A binder for the DUF6907 domain-containing protein from Streptosporangium faced two kinds of chemistry at one site. A long loop presented acidic side chains and backbone groups able to form hydrogen bonds, while the neighbouring strands mixed greasy residues with charged ones.

The target sequence: MSETVPPPAPCPKWCVADHTADTPGQRIHLAYVGPFSGPGEVMLRYAQADTADGRTPVVVHLSFLSEGRRYLTDIDWPIAMDWSRILAGLDIRSLGEFAAALGKVAERTMGGEA

The starting antibody Fv: VH: QVQLQESGPGLVKPSETLSLTCTVSGGSVGSRKATWGWIRQPPGKGLEWIGSIVSGEPIFYNPSLKSRVTISVDTSKNQFSLKMNSMTAADTAVYYCARLLLRGSDVERLSFTYIVYYWGQGTLVTVSS VL: QSALTQPPSVSGAPGQRVAISCTGSSAFSLRGKDVHWYQQLPRTAPKLLIYGNSRRASGVPDRFSGSQSGTSASLVITGLQPEDEADYFCQSSEDKVPYVVFGTGTKVTVL

Predicted structure:
Amino acid sequence: MSETVPPPAPCPKWCVADHTADTPGQRIHLAYVGPFSGPGEVMLRYAQADTADGRTPVVVHLSFLSEGRRYLTDIDWPIAMDWSRILAGLDIRSLGEFAAALGKVAERTMGGEA
Amino acid sequence: QVQLQESGPGLVKPSETLSLTCTVSGGSVGSRKATWGWIRQPPGKGLEWIGSIVSGEPIFYNPSLKSRVTISVDTSKNQFSLKMNSMTAADTAVYYCARLLLRGSDVERLSFTYIVYYWGQGTLVTVSS
Amino acid sequence: QSALTQPPSVSGAPGQRVAISCTGSSAFSLRGKDVHWYQQLPRTAPKLLIYGNSRRASGVPDRFSGSQSGTSASLVITGLQPEDEADYFCQSSEDKVPYVVFGTGTKVTVL
């Protein structure tokens, strides 16, 4: 007889994944926000796993399309909270200036990397 | 136990809008665990995913169709719907509604997949030219 | 633009083994992704056959098996039977965005 695994913790309220066919001890909890209107089809997703060693911290993913390729970048949950407060405090002009500054910084790193 | 039934016109004129509805029984369209989708198949050809929705959550569309497709949910009638604008002869196909299963696939990568678990019977939509 | 390529047709006599490949492309790699398979009998809707690369859906005979090795996946039917004559589709999903991608389809003919 197989060893039994303890019942998994309750599914987080934010999760939209269907766990009906999941393997015990190998659940992934998922949710999406977006895509947001505009270039890049920007979206966020939350991900968290239930493993044999327990439930992992939530990882926030930023997903976006650039020049026909889809990128996925991890964001630490505390940093995502800081970004939320910072972006919500920007007016439209300041947001435009921040975007322009990001582009200039990215150009410097592209020029320095082959 | 979930059953899906497409309804709508079988004939659409070029440049007009297709409107299809899927009636769900044996499950709730409003569940946050339920993913509902539309898939089409031109006669004698392969399958193409159109888009998917979880009620109250983001809608995802096939990028090649996104500019002319709208998917919506009506929880009071336990239905979800497809609108597709600017129909052409190339859009002639059998249209299926479906229930998709969004699940994790690799806990170390935090990866996921969609499985098309329940399919409607399909409805042929012909675009006359 | 198909992202997943399958042979258009395969054939075999009753009792034989047939295999159907499902291959990614530069536009869509199967590396690290699950592949699912559907059987579509003539004039019917597809039905789930194999999921998670190798798991059989409920009621599917064990003569159907699936596997995935890096950039390609395979569906194998052993002990081929006349009722296995159908179209077979592979399907996967993007891992950076929840998009669904189907293969080009394979017609299995029982001789």

Every structure and binding outcome here came from computation, not measurement. H: and L: mark the antibody's heavy and light chains, and unprefixed residues belong to the target. Numbering is sequential along each chain.

## Mutant 1: two smaller side chains

As for H:S55G with H:R103S, the binder ended up with better predicted binding. In CDR-H3, H:R103 had formed a salt bridge with D22, which the serine only grazed, but the backbone of H:G104 now hydrogen-bonded to that acid. In CDR-H2, H:G55 brushed V16 and its neighbour H:V54 gained packing against Y32. Smaller residues may have let both loops settle, though neither mutation was tested alone. This became the current lead.

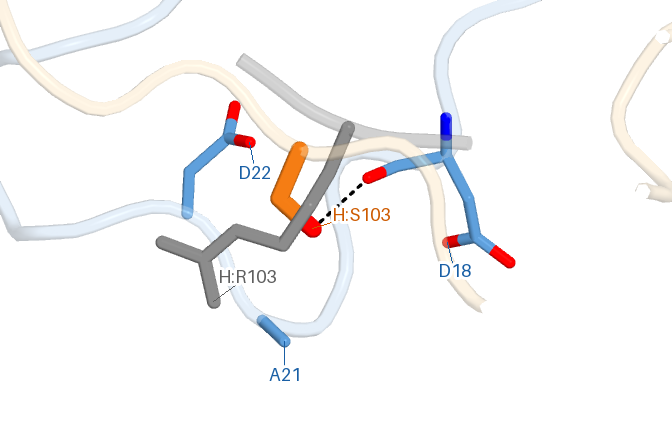
H:R103S beside D18, A21 and D22, with the old side chain gray, the new one orange and target residues blue. These views use one predicted model apiece and draw its polar contacts as dashes; the text follows the consensus of the predictions, so the two can differ.

## Mutant 2: two aromatics and a methionine

The way I read the prediction, H:F60Y, H:L101F and H:D106M together were a large loss for binding. H:F60 had rested against Y32 and M43, H:L101 had packed against D18, and H:D106 had skimmed Q26 and I28. The mutant could not be placed reliably on the target, so no new contacts explained the loss. It was dropped.

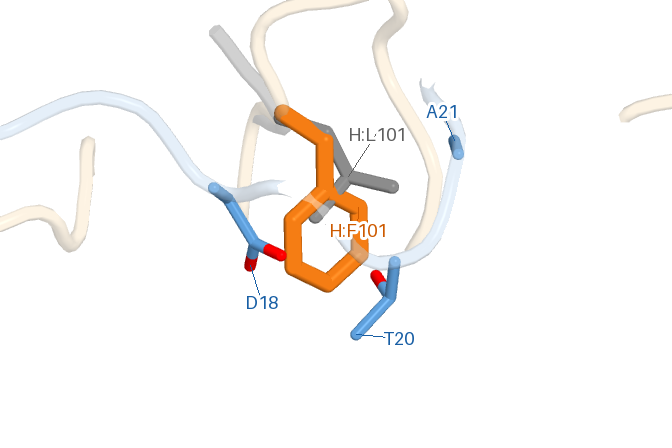
H:L101F near D18, T20 and A21, with the mutant laid onto the earlier design's pose.

## Mutant 3: an asparagine and two isoleucines

The model suggested that H:P58N, H:L101I and H:F112I left affinity higher than before. H:N58 kept proline's contact with Y32 and added a hydrogen bond to the G34 backbone, something a proline side chain cannot offer. H:I101 reached A21 as well as D18. H:I112 packed only against L30, where the phenylalanine had also met I28, H29, R45 and A47, so the set won despite a smaller footprint there. All three were carried forward.

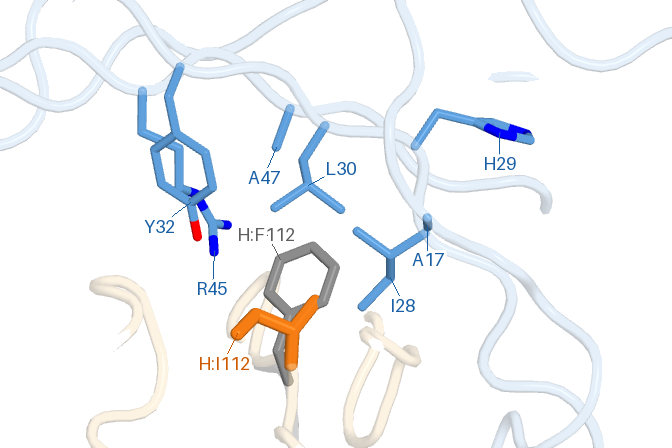
H:F112I among target residues including I28, L30, R45 and A47.

## Mutant 4: moving charges around

With H:S103R, L:D34P and L:K96Y, the binder was predicted to bind about as well as the current lead. Arginine restored the D22 salt bridge, but hydrogen bonds to A21, D22 and Q26 disappeared elsewhere, perhaps cancelling the benefit. L:P34 gave up a faint touch on T23, while L:Y96 kept lysine's contacts with Y32, R45 and L72 but lost H61. None was kept.

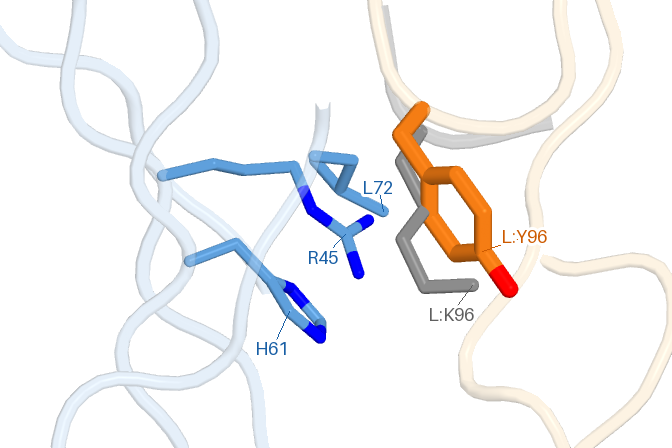
L:K96Y beside R45, H61 and L72.

## Mutant 5: a tryptophan and two glutamines

To my eye, H:V54W, H:N58Q and L:K96Q amounted to a large loss in computed binding. Tryptophan met V16 and Y32 as valine had, and L:Q96 hydrogen-bonded to R45. H:Q58, one carbon longer than asparagine, lost the G34 bond and most of its hold on Y32. Extra bulk in CDR-H2 was a plausible cause, and the current lead stayed.

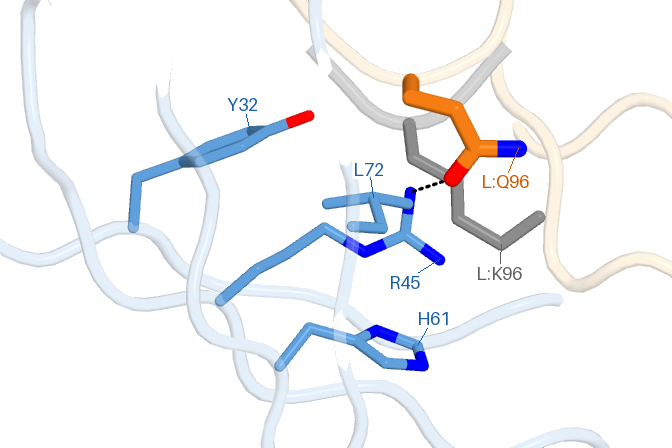
L:K96Q with Y32, R45, H61 and L72.

## Mutant 6: removing two charges

According to the model, H:D106N and L:K96L left affinity about where it was. Heavy position 106 only skimmed Q26 and I28 either way. L:L96 still lay against R45 and L72, though the H61 contact and the backbone bond to Y32 went, suggesting that lysine's charge was dispensable. Neither mutation was adopted.

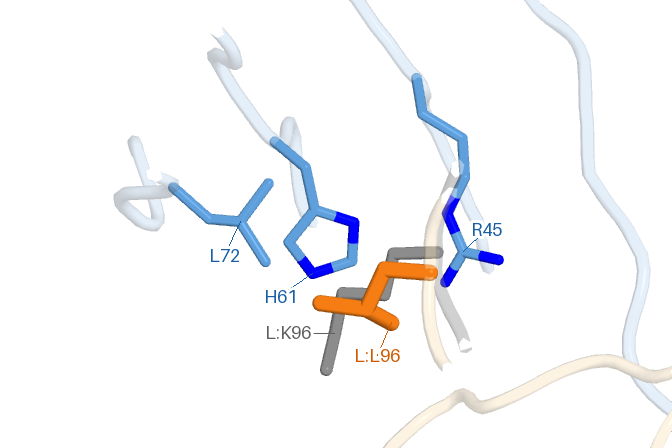
L:K96L next to R45, H61 and L72.

## Mutant 7: relocating a ring

As for H:V54F with H:F60I, predicted binding ended up worse. H:F54 kept Y32 but lost V16. H:F60 had spanned Y32, P35 and M43, whereas isoleucine scarcely reached M43. A broad, flat ring probably suited that nonpolar patch better than a short, branched chain. The pair was discarded.

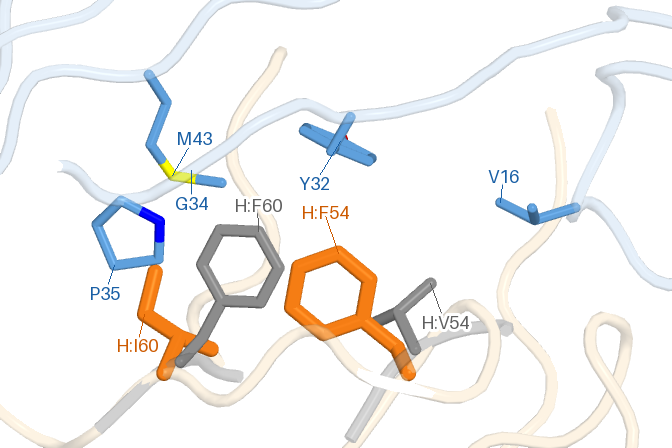
H:F60I and H:V54F around V16, Y32, P35 and M43.

## Mutant 8: longer polar side chains

I saw H:G104N with L:D95E as a non-event for modelled binding. H:N104 still bonded to D22 and T23 and added packing against D22 and I28, while L:E95 lost the backbone bond to R45. Other hydrogen bonds came and went along CDR-H3, so the changes may have balanced. The current lead stood.

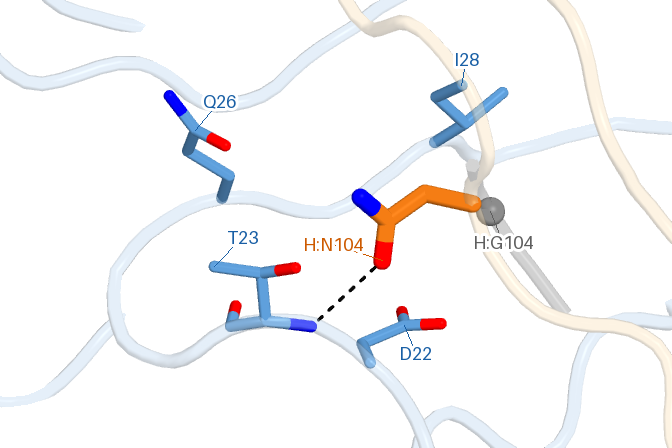
H:G104N with D22, T23, Q26 and I28.

## Mutant 9: a glycine and an arginine

The model put affinity after H:S103G and L:Y99R at much the same level. Glycine loosened serine's contact with A21, and L:R99 lost tyrosine's hydrogen bonds to E41 and R70. Those bonds apparently added little, as can happen when water is an equally good partner. Both mutations were set aside.

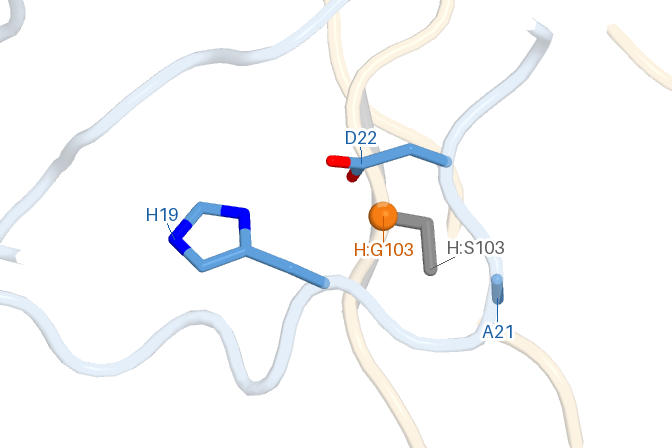
H:S103G near H19, A21 and D22.

## Mutant 10: revisiting starting residues

With H:N58P, H:I101L and H:S103R, the binder was expected to bind far worse. Proline lost the G34 bond and leucine lost A21. Arginine regained its D22 salt bridge and bonded to the A21 backbone, but H:G104 and H:V107 lost their backbone bonds to D22 and Q26. Because mutant 4 had tolerated this arginine, the other two reversions were likelier culprits. The current lead was unchanged.

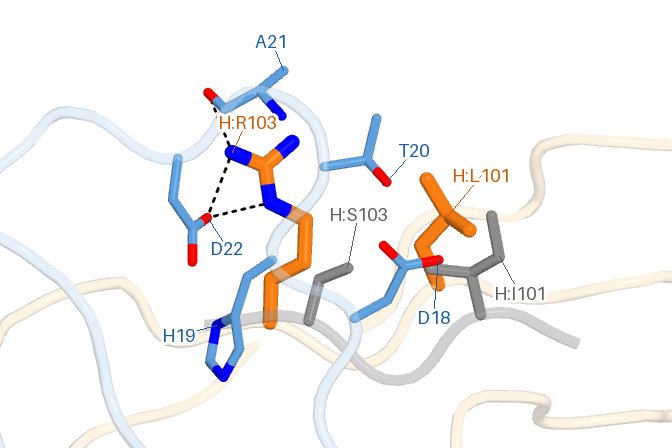
H:S103R and H:I101L along the target stretch from D18 to D22.

## Mutant 11: a serine and a proline

As I read it, H:D106S with L:R55P made little difference to predicted binding. H:S106 remained marginal, just brushing I28. Proline removed the bonds from L:R55 to the A21 and D22 backbone, while H:S103 gained one to D22, possibly compensating. Neither mutation went forward.

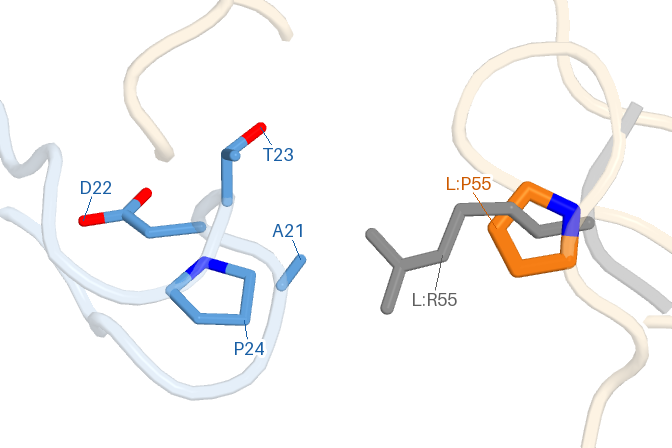
L:R55P beside A21, D22, T23 and P24.

## Mutant 12: a leucine and an arginine

The model indicated that H:F60L and L:P98R left affinity far lower. Leucine held M43 but lost Y32 and P35. L:P98 had also leaned on Y32, and arginine found no stable partner. Tyrosine rings pack well against both aromatics and prolines, so stripping Y32 of both likely did the damage. The mutant was rejected.

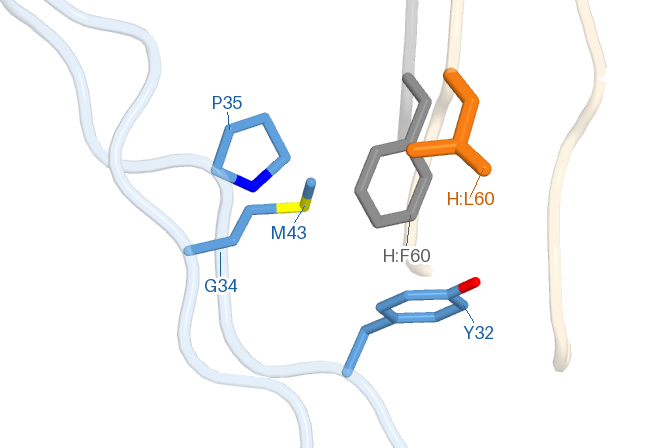
H:F60L with Y32, G34, P35 and M43.

## Mutant 13: replacing two leucines

As for H:L102I and H:L110Y, computed binding ended up about as before. H:I102 reproduced leucine's contacts with A17, D18 and L30. H:Y110 kept the backbone bond to R45 and most of the strand packing, trading A47 for a hydrogen bond to T56. Both positions seemed tolerant, but the current lead remained.

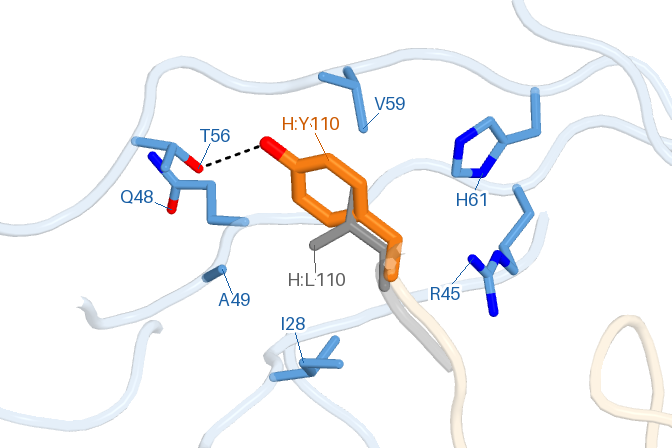
H:L110Y among target residues including R45, A49, T56, V59 and H61.

## Mutant 14: a threonine and a proline

The way I saw it, H:S111T with L:V97P was a gain for predicted binding. Threonine grazed R45 as well as I28, and proline kept valine's M43 and R70 contacts but lost L72. These direct contacts hardly explained the gain. The loops may have been steadied, since H:S103 gained bonds to A21 and D22, and the L:D95 backbone gained one to Y32. Both mutations were kept.

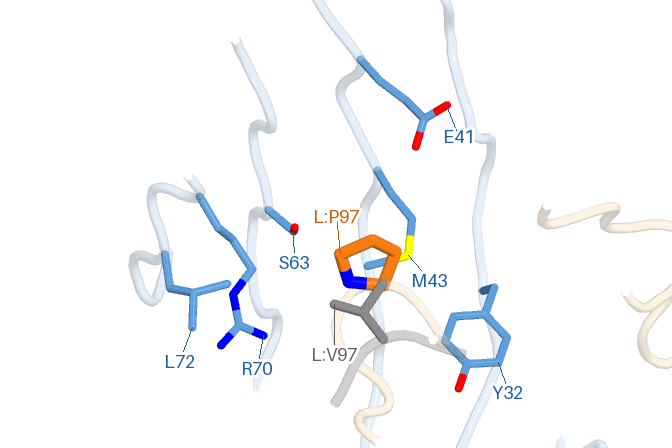
L:V97P among target residues including Y32, M43, R70 and L72.

## What the target wanted

Mutant 14 was the best design overall, carrying H:S55G, H:P58N, H:L101I, H:R103S, H:S111T, H:F112I and L:V97P. It was predicted to bind far better than the starting antibody, with moderate confidence in the modelled interface.

Its sequence: VH: QVQLQESGPGLVKPSETLSLTCTVSGGSVGSRKATWGWIRQPPGKGLEWIGSIVGGENIFYNPSLKSRVTISVDTSKNQFSLKMNSMTAADTAVYYCARLILSGSDVERLTITYIVYYWGQGTLVTVSS VL: QSALTQPPSVSGAPGQRVAISCTGSSAFSLRGKDVHWYQQLPRTAPKLLIYGNSRRASGVPDRFSGSQSGTSASLVITGLQPEDEADYFCQSSEDKPPYVVFGTGTKVTVL

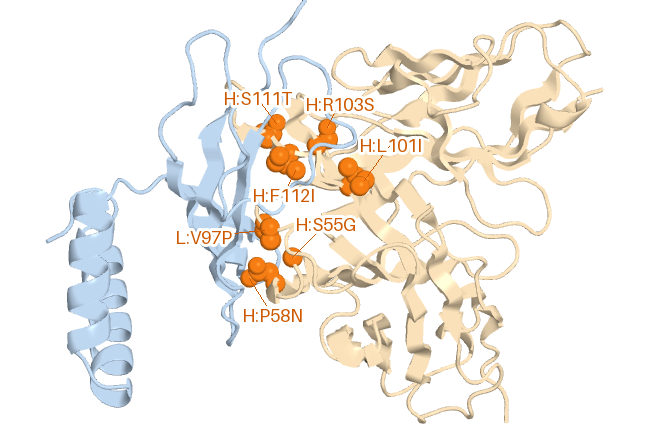
The final complex, with the target pale blue, the binder pale orange and side chains that differ from the start as orange spheres.

Because mutations always came in groups, preferences at single positions remained inferences. The predictions favored surrounding Y32 with a compact H:V54, the ring of H:F60, L:P98, and an H:N58 able to bond to the G34 backbone. Along the acidic loop, they favored branched H:I101 and small, polar H:S103, alongside the untested salt bridge from H:R99 to D18. Nonpolar H:L102, H:V107, H:L110, H:I112 and L:P97 covered the strands.

Heavy position 106 and light positions 55, 96 and 99 accepted some substitutions. The changes to avoid, on these predictions, clustered around Y32: enlarging H:V54, replacing H:F60, giving up the hydrogen bond from H:N58, or exchanging L:P98 for a long, charged side chain.